# A helical minibinder against a Chloroflexota response regulator

The target is a DNA-binding response regulator from a Chloroflexota bacterium, or possibly one domain of it.

Target sequence: MSTQHANKISVLVADDHPPLRAGIRLMLSKTPDIYIIGEAGNGDEVAKLLDKLHPDVILLDLKMPNFSPSGFEKWARENYPETVTLVLTAHDRDAYLANMMESGAVGYLDKEMRAEQLISAIRRAALGEDLYTEQQKIRISKWQEGVEKKWNSLSEREKQVLRLLAEGIANKDISSRLYISLKTADKHIERIYQKLEVTSRAEAVVWAIENSSDFPY

Starting binder, 67 residues: SVEERLRSFEREFEEIVEQARRIIERLLRQRSNSPKARRRRRRALRYLARRFSLFFSRLRRFLRRNR

In silico complex, binder last:
Amino acid sequence: MSTQHANKISVLVADDHPPLRAGIRLMLSKTPDIYIIGEAGNGDEVAKLLDKLHPDVILLDLKMPNFSPSGFEKWARENYPETVTLVLTAHDRDAYLANMMESGAVGYLDKEMRAEQLISAIRRAALGEDLYTEQQKIRISKWQEGVEKKWNSLSEREKQVLRLLAEGIANKDISSRLYISLKTADKHIERIYQKLEVTSRAEAVVWAIENSSDFPY
Amino acid sequence: SVEERLRSFEREFEEIVEQARRIIERLLRQRSNSPKARRRRRRALRYLARRFSLFFSRLRRFLRRNR
């Protein structure tokens, strides 16, 4: 590694939109203390470049093909604790905000923020600062309360069924593992959909995966 | 039951402590005291501090509701 970058903040940009990456390059080109050390367009590239380049900060988009941002962030915290993640996304939903904060990201920023705000956020993230605003913390807290309420509305049997759904286990195998009829298992799944306010198996599975760290067996 | 939730908090705490041990061991292998090395260690330690802070915030909230 060149010694001319010894005091600079290295940034890995992970987004699958080349125009956005070019815009970030332009914004950062005017800073003496920040440089882009790498760019990734998908999840495999992000993980590989993190391992190869050991950046100070990752600017992470949430919407890349075949990519679990929260799963990536949990893995990164365990394996690369010195690297921090700053989410930069157009998708400002409470679930995404809460899940990324819980996974270990230090901030959650709008893609349309001004260059000065992005530069400041990168500098603060490189110091290890928590960048969540008071309003974001309130949104996270309220989301977590809603998740807890939904979980607590499930019967113990429904919780067991939901965990098996999250493991990818078919309804027939759920019924056999729990020693209940297939009709009874289907009925539990229907009540789970109602109580979680989801409409499909896929949505129920996503809900369980995104919130599973909050709920013991 | 409250007992099951308390056991779950205990397991989670043990996981956080184990993660902290692994991270601290990794940081101790880094013998450099350069400004960059100090910033990298600070970031890892701040993550650990936040992890514990969030855990205890959740535990305190649980205990208040079940008093």

Every structure and outcome here is computed, so each verdict on binding is a model's prediction rather than a measurement.

The starting design lays two helices against the target. The first reaches the target's Glu78, Pro81 and Pro216. The second is rich in arginine and runs from the target's Asp56, past the Gly128 loop, to Glu148. Each mutant is made from the running best, initially this design, and compared with it.

## Arg43→Met

The binder's Arg43, in the second helix, forms a salt bridge with the target's Asp56, hydrogen-bonds to the backbone of Glu82 and Ala126, and lies against Val84 and Gly128. Methionine here is predicted to be harmful, and the mutant has no reliable placement. It offers a long, flexible chain, but probably cannot replace arginine's charge and hydrogen-bond donors.

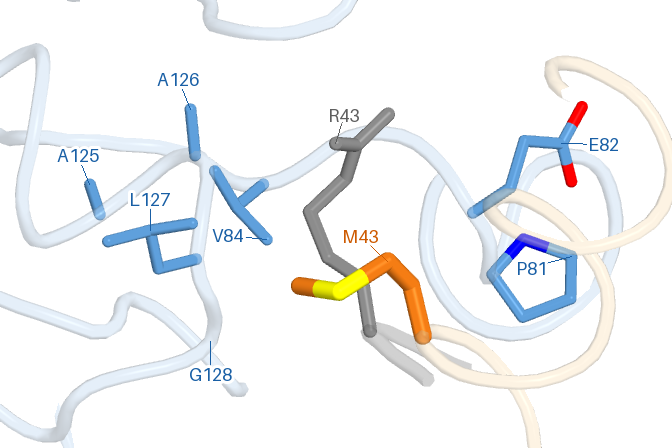
Arg43→Met near the target's Glu82, Val84 and Ala126, with the old side chain gray, the new one orange and target residues blue. Only one of the repeated predictions is pictured each time, with dashes for its possible hydrogen bonds; the discussion ignores those that don't recur across predictions.

## Gln19→His and Ala44→Ser

Gln19, in the binder's first helix, hydrogen-bonds to the target's Glu78, while Ala44, in the second, rests on the target's Pro81 and Glu82. The prediction for this pair is harmful. His19 and Ser44 bond to the target backbone at Glu78 and Glu82 respectively, but the binder's Leu27 and Gln30 lose hold of Glu82. Those losses may outweigh the new bonds, though neither substitution can be singled out.

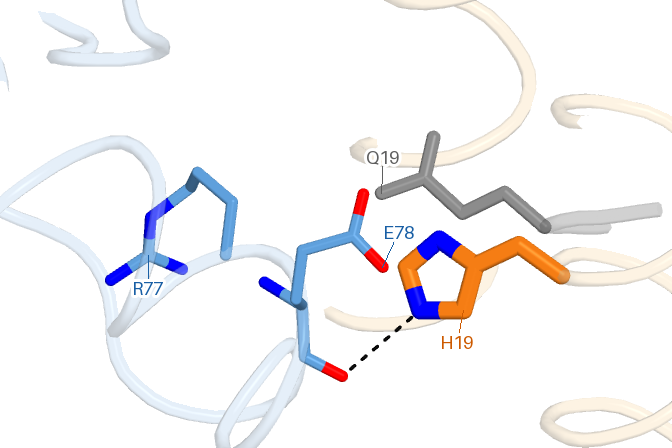
Gln19→His beside the target's Arg77 and Glu78.

## Ile23→Thr and Arg46→His

The binder's Ile23 leans on the target's Pro81, and its Arg46 on the target's Gly128. Together the substitutions are predicted to be very harmful, leaving no trustworthy model of the complex. Threonine offers proline less nonpolar surface, and histidine has less reach than arginine. Either could be responsible.

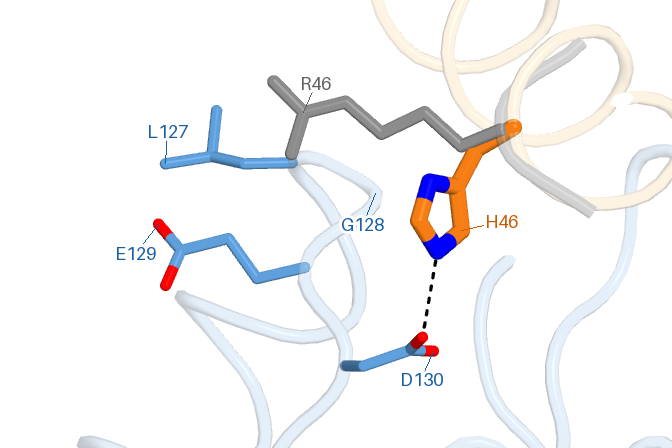
Arg46→His beside the target's Leu127, Gly128 and Glu129.

## Arg26→Glu

Arg26, on the first helix, only grazes the target's Glu78, Asn79, Pro81 and Glu82. Reversing its charge is predicted to be harmful. The mutant cannot be placed with confidence, plausibly because the new carboxylate is repelled by the target's nearby glutamates.

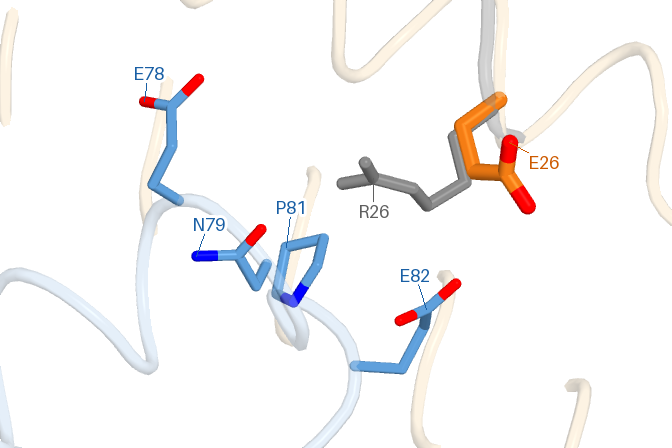
Arg26→Glu, laid onto the earlier design's pose, near the target's Glu78 and Glu82.

## Pro35→Leu and Arg46→Asn

Pro35, early in the second helix, brushes the target's Asn7, and Arg46 lies against the target's Gly128. This mutant is predicted to be harmless, with no gain, so the starting design remains the running best. Leu35 stays at the margin, while Asn46 hydrogen-bonds to the Gly128 backbone. A small amide may therefore be an adequate partner for this loop.

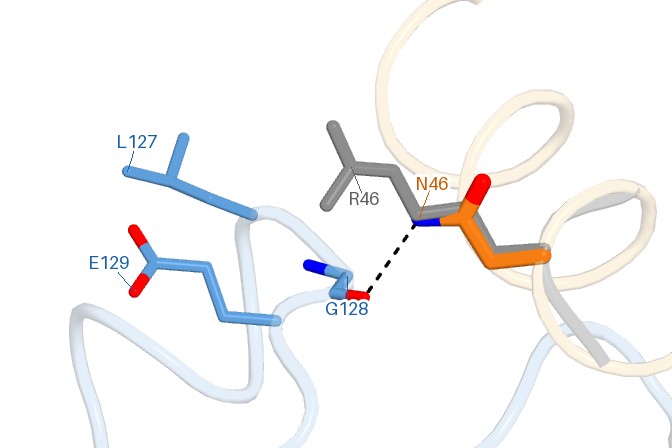
Arg46→Asn beside the target's Leu127, Gly128 and Glu129.

## Arg42→Leu and Ala44→Met

In the second helix, Arg42 scarcely reaches the target's Leu127, and Ala44 sits against the target's Pro81 and Glu82. The pair is predicted to be helpful, and the mutant becomes the running best.

Leu42 settles against Leu127, and Met44 against Glu82. The binder's Arg26 gains a salt bridge to Glu82, its Pro35 meets the target's Asn7, and its Gln19 shifts from the target's Glu78 to the Arg77 backbone. Its Ser8 and Leu27 lose their contacts. Burying leucine against leucine is a plausible source of the gain, but the credit belongs to the pair.

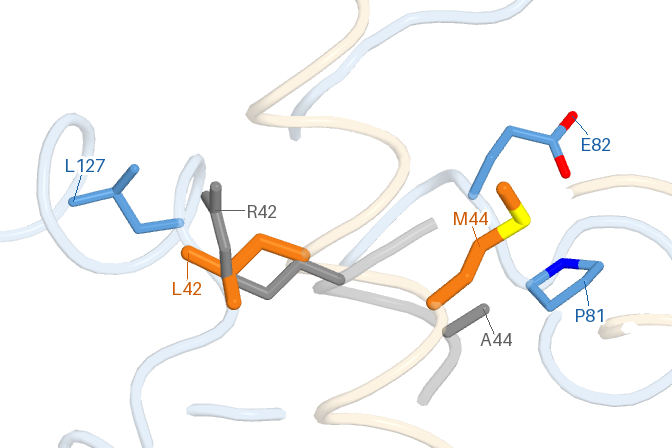
Arg42→Leu and Ala44→Met with the target's Pro81, Glu82 and Leu127.

## Gln19→His

The binder's Gln19 now hydrogen-bonds to the backbone of the target's Arg77. Histidine on its own is predicted to be harmless and is not retained. It lies against the target's Glu78 and bonds to that residue's backbone, apparently an even exchange. This casts some suspicion on Ser44 in the earlier pairing, although the background has since changed.

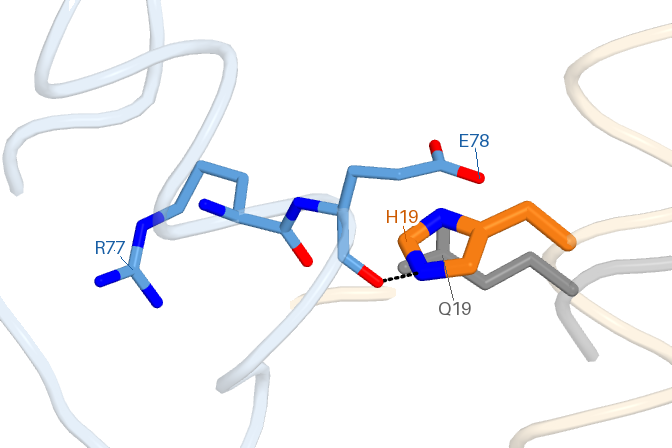
Gln19→His next to the target's Arg77 and Glu78.

## Pro35→Glu

The binder's Pro35 rests against the target's Asn7. Glutamate is predicted to be harmless, leaving the running best unchanged. It makes only glancing contact with Asn7, which suggests that this peripheral packing contributes little.

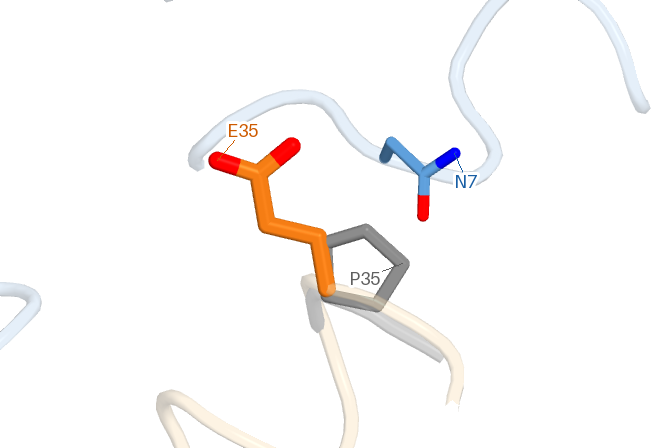
Pro35→Glu near the target's Asn7.

## Arg43→Tyr

The binder's Arg43 retains its salt bridge to the target's Asp56 and its backbone bonds to Glu82 and Ala126, and now also touches Leu127. The computed effect of tyrosine is very harmful, and no dependable pose emerges. Like methionine, it lacks the guanidinium group that seems to tie these parts of the target together, and its rigid ring may also fit poorly.

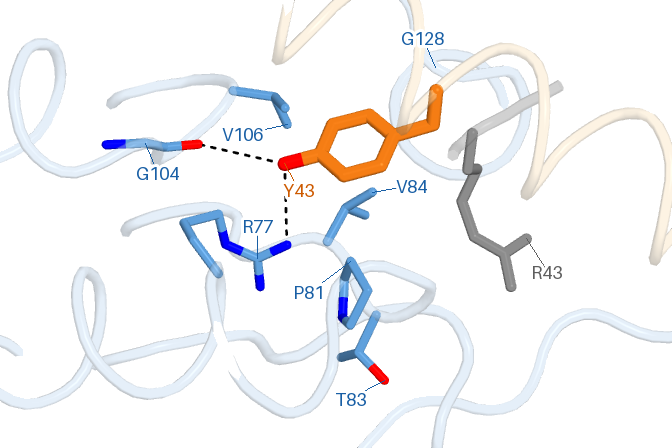
Arg43→Tyr among the target's Pro81, Val84, Val106 and Gly128.

## Tyr47→Ala

Tyr47, a helical turn beyond Arg43, sets its ring against the target's Arg77 and Pro81. Trimming it to alanine is predicted to be helpful, and this mutant takes over as the running best.

Ala47 hardly touches Pro81. Elsewhere, the binder's Arg39 reaches the target's Ile9, and its Arg65 bonds to the backbone of the target's Gln144. Less favorably, its Glu15 approaches the target's like-charged Glu78, and its Arg43 leaves Leu127. Removing the ring may let the helix seat better along its length.

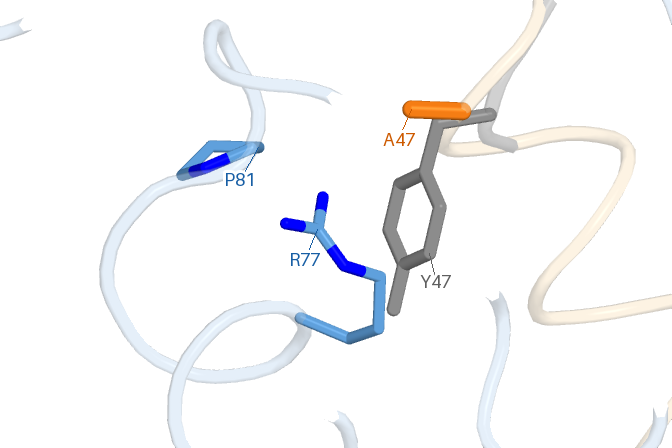
Tyr47→Ala beside the target's Arg77 and Pro81.

## Ser57→Gly and Arg65→Leu

Ser57, in the second helix, has no lasting contact with the target. Arg65, near the binder's C-terminus, bonds to the target's Gln144 backbone, pairs with Asp214, and lies across Glu148 and Phe215. The combination is predicted to be harmless and is not carried forward. Gly57 remains out of contact, Leu65 keeps only the packing against Glu148 and Phe215, and the binder's Arg40 loses its packing on the target's Glu82. The lost contacts seem to matter little.

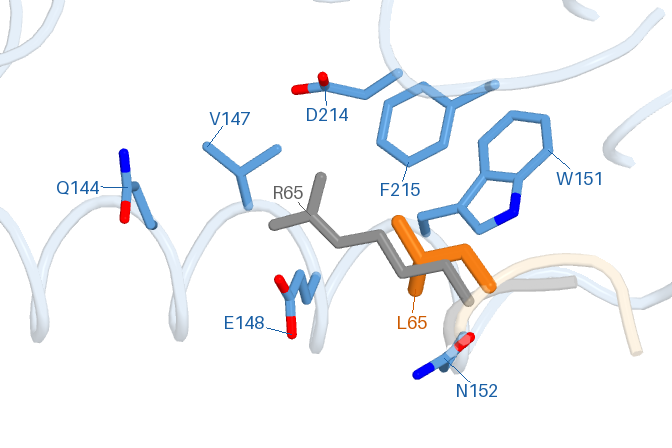
Arg65→Leu near the target's Gln144, Glu148, Asp214 and Phe215.

## Arg65→Leu

Here Arg65 changes alone, from the same contacts with the target's Gln144, Glu148, Asp214 and Phe215. The prediction is harmless, and the running best stands. Leucine again covers Glu148 and Phe215. Polar bonds on an exposed surface compete with water, which may explain why arginine's are dispensable here.

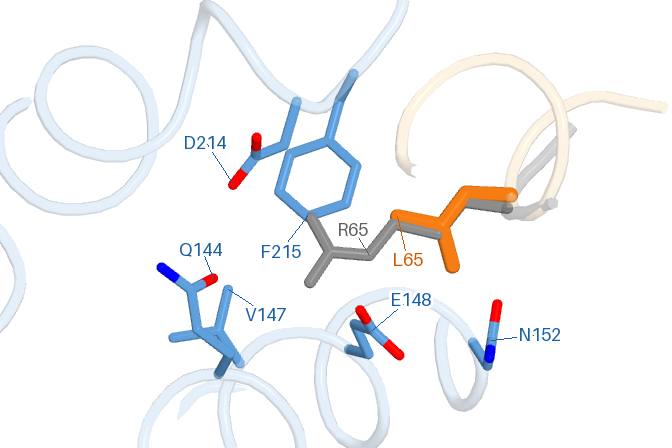
Arg65→Leu with the target's Glu148, Asp214 and Phe215.

## Gln30→Asp

Gln30, in the loop between the binder's helices, no longer has a consistent partner on the target. Aspartate is predicted to be harmless and is not kept. It finds no partner either, so its charge is probably too distant to matter.

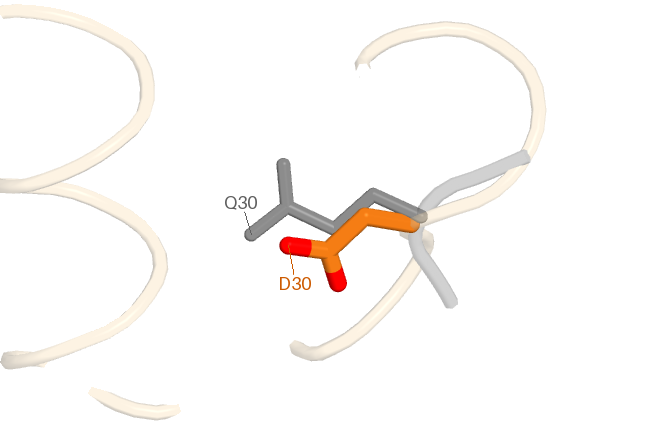
Gln30→Asp, with no target residue close enough to be drawn.

## Arg26→Leu

The binder's Arg26 forms a salt bridge with the target's Glu82. Replacing it with leucine is predicted to be harmless, and the running best is unchanged. Leu26 makes no persistent contact, so the bridge appears optional. The earlier harm from glutamate, on the starting design, is thus better explained by added negative charge than by the loss of arginine.

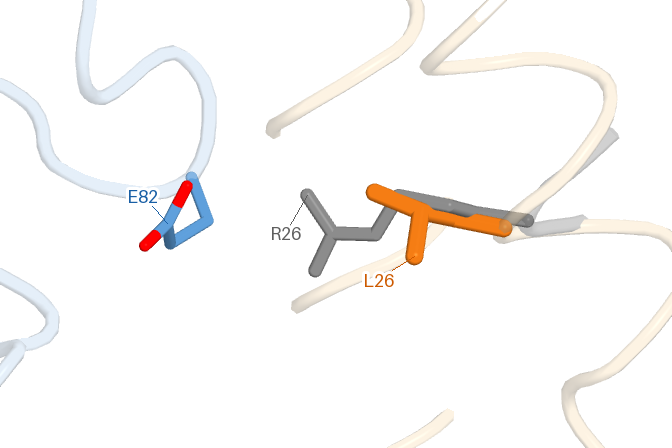
Arg26→Leu near the target's Glu82.

## Pro35→Glu with Ala47 in place

In the current running best, Pro35 still lies against the target's Asn7. Once more glutamate is predicted to be harmless and is not adopted. It only skims Asn7, consistent with a tolerant position at the rim of the interface.

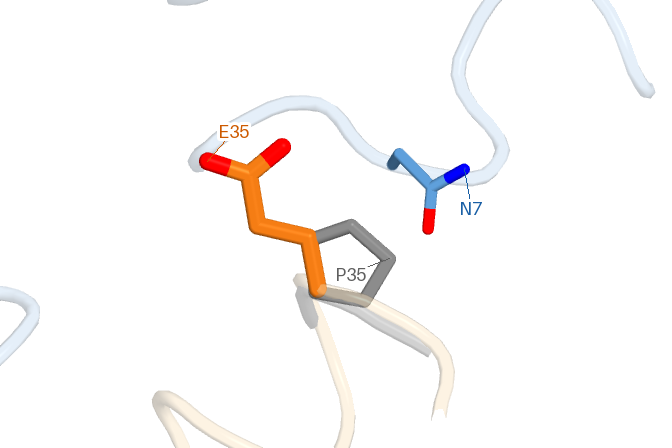
Pro35→Glu beside the target's Asn7.

## Gln19→His and Glu25→Ala

Gln19 now bonds to the target backbone at Arg77 and Glu78, while Glu25, also in the first helix, makes no regular contact. This pairing is predicted to be harmful.

His19 touches Glu78 without a hydrogen bond, and Ala25 stays clear of the target. The binder's Arg51 gains a salt bridge to Glu78, but its Val2 and Arg39 lose the target's Pro216 and Ile9 respectively. The lost backbone bonds may matter, yet histidine alone was tolerated earlier, and alanine could act by altering the binder's own helix. The cause remains open.

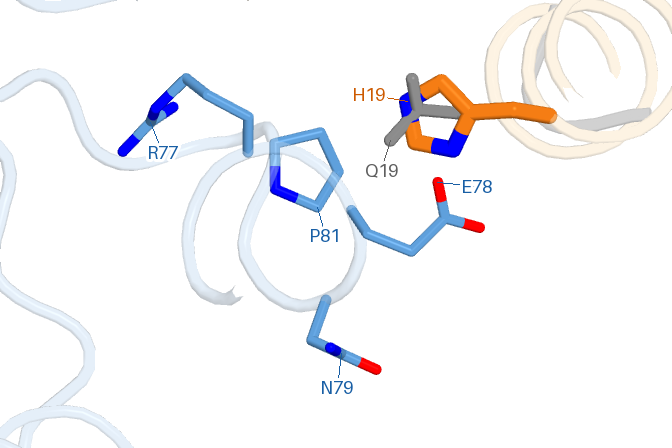
Gln19→His near the target's Arg77, Glu78, Asn79 and Pro81.

## Arg46→Leu and Leu54→Phe

The binder's Arg46 hydrogen-bonds to the target's Leu127 backbone and rests on Gly128. Further along the helix, Leu54 meets the target's Glu102. The mutant is predicted to be very harmful.

Leu46 still touches Gly128 but cannot make the hydrogen bond, and Phe54 lies against the target's Met101. The binder's Arg43 loses its packing on Gly128, and its Arg39 moves from the target's Ile9 to Ala126. Since the tolerated Asn46 did bond to this loop, a missing polar contact is a reasonable suspect, but so is the bulk of phenylalanine.

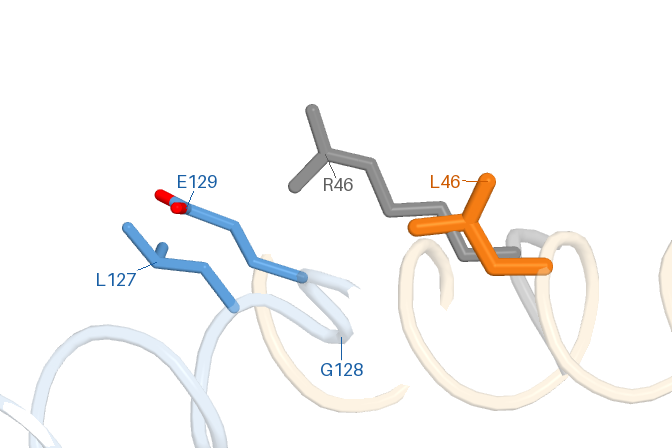
Arg46→Leu beside the target's Leu127, Gly128 and Glu129.

## Arg65→Lys and Asn66→Gly

The binder's Arg65 contacts the target's Gln144, Glu148, Asp214 and Phe215, and its Asn66 rests on the target's Pro216. Predicted to be harmless, the pair does not displace the running best. Lys65 forms a salt bridge with Glu148 and lies against Phe215 and Pro216, while Gly66 is left almost out of reach. This end of the helix seems to accept several arrangements.

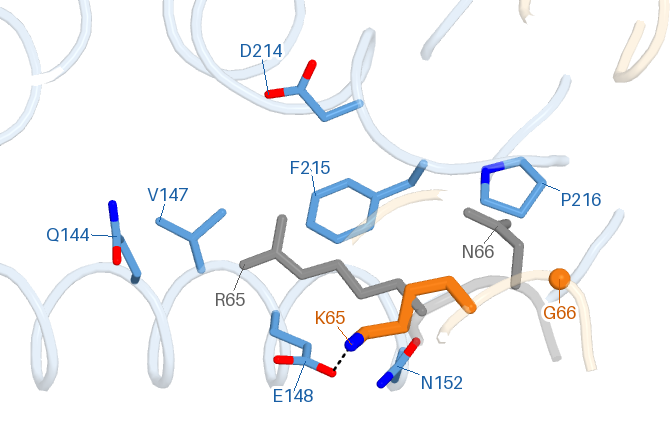
Arg65→Lys and Asn66→Gly near the target's Glu148, Asp214, Phe215 and Pro216.

## What this target asks of a binder

The best design overall carries Arg42→Leu, Ala44→Met and Tyr47→Ala. It is predicted to bind far better than the starting design, and its interface is modelled with confidence.

Final sequence: SVEERLRSFEREFEEIVEQARRIIERLLRQRSNSPKARRRRLRMLRALARRFSLFFSRLRRFLRRNR

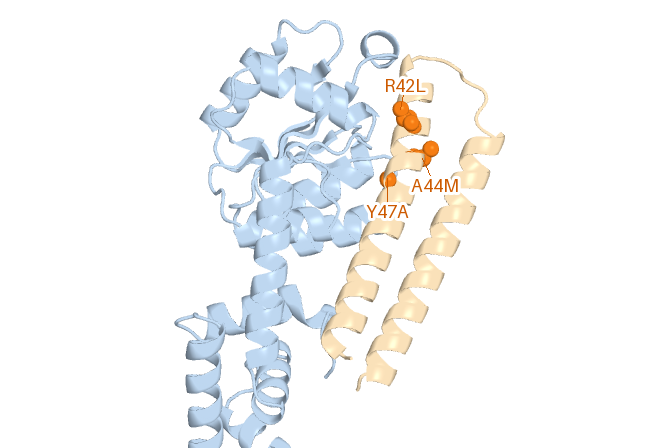
The whole final complex, with the target pale blue, the binder pale orange and the side chains that differ from the start shown as orange spheres.

The predictions favor a binder anchored by the middle of its second helix. Arg43 is the clearest requirement, linking the target's Asp56 to the backbone at Glu82 and Ala126. Around it they favor nonpolar Leu42 and Met44, tested as a pair, against the target's Leu127 and Glu82, and a small side chain at binder position 47.

More tentatively, they favor a residue at position 46 that can hydrogen-bond to the target's Leu127–Gly128 backbone, and keeping the binder's Gln19, Ile23 and Leu54. The binder's Lys36, Arg61 and Arg64 form salt bridges with acidic target residues, though their worth is untested. Binder positions 30, 35, 57, 65 and 66 tolerate the substitutions tried.

The predictions argue against giving up Arg43, restoring the tyrosine ring at position 47, or placing a negative charge at position 26, opposite the target's Glu78 and Glu82.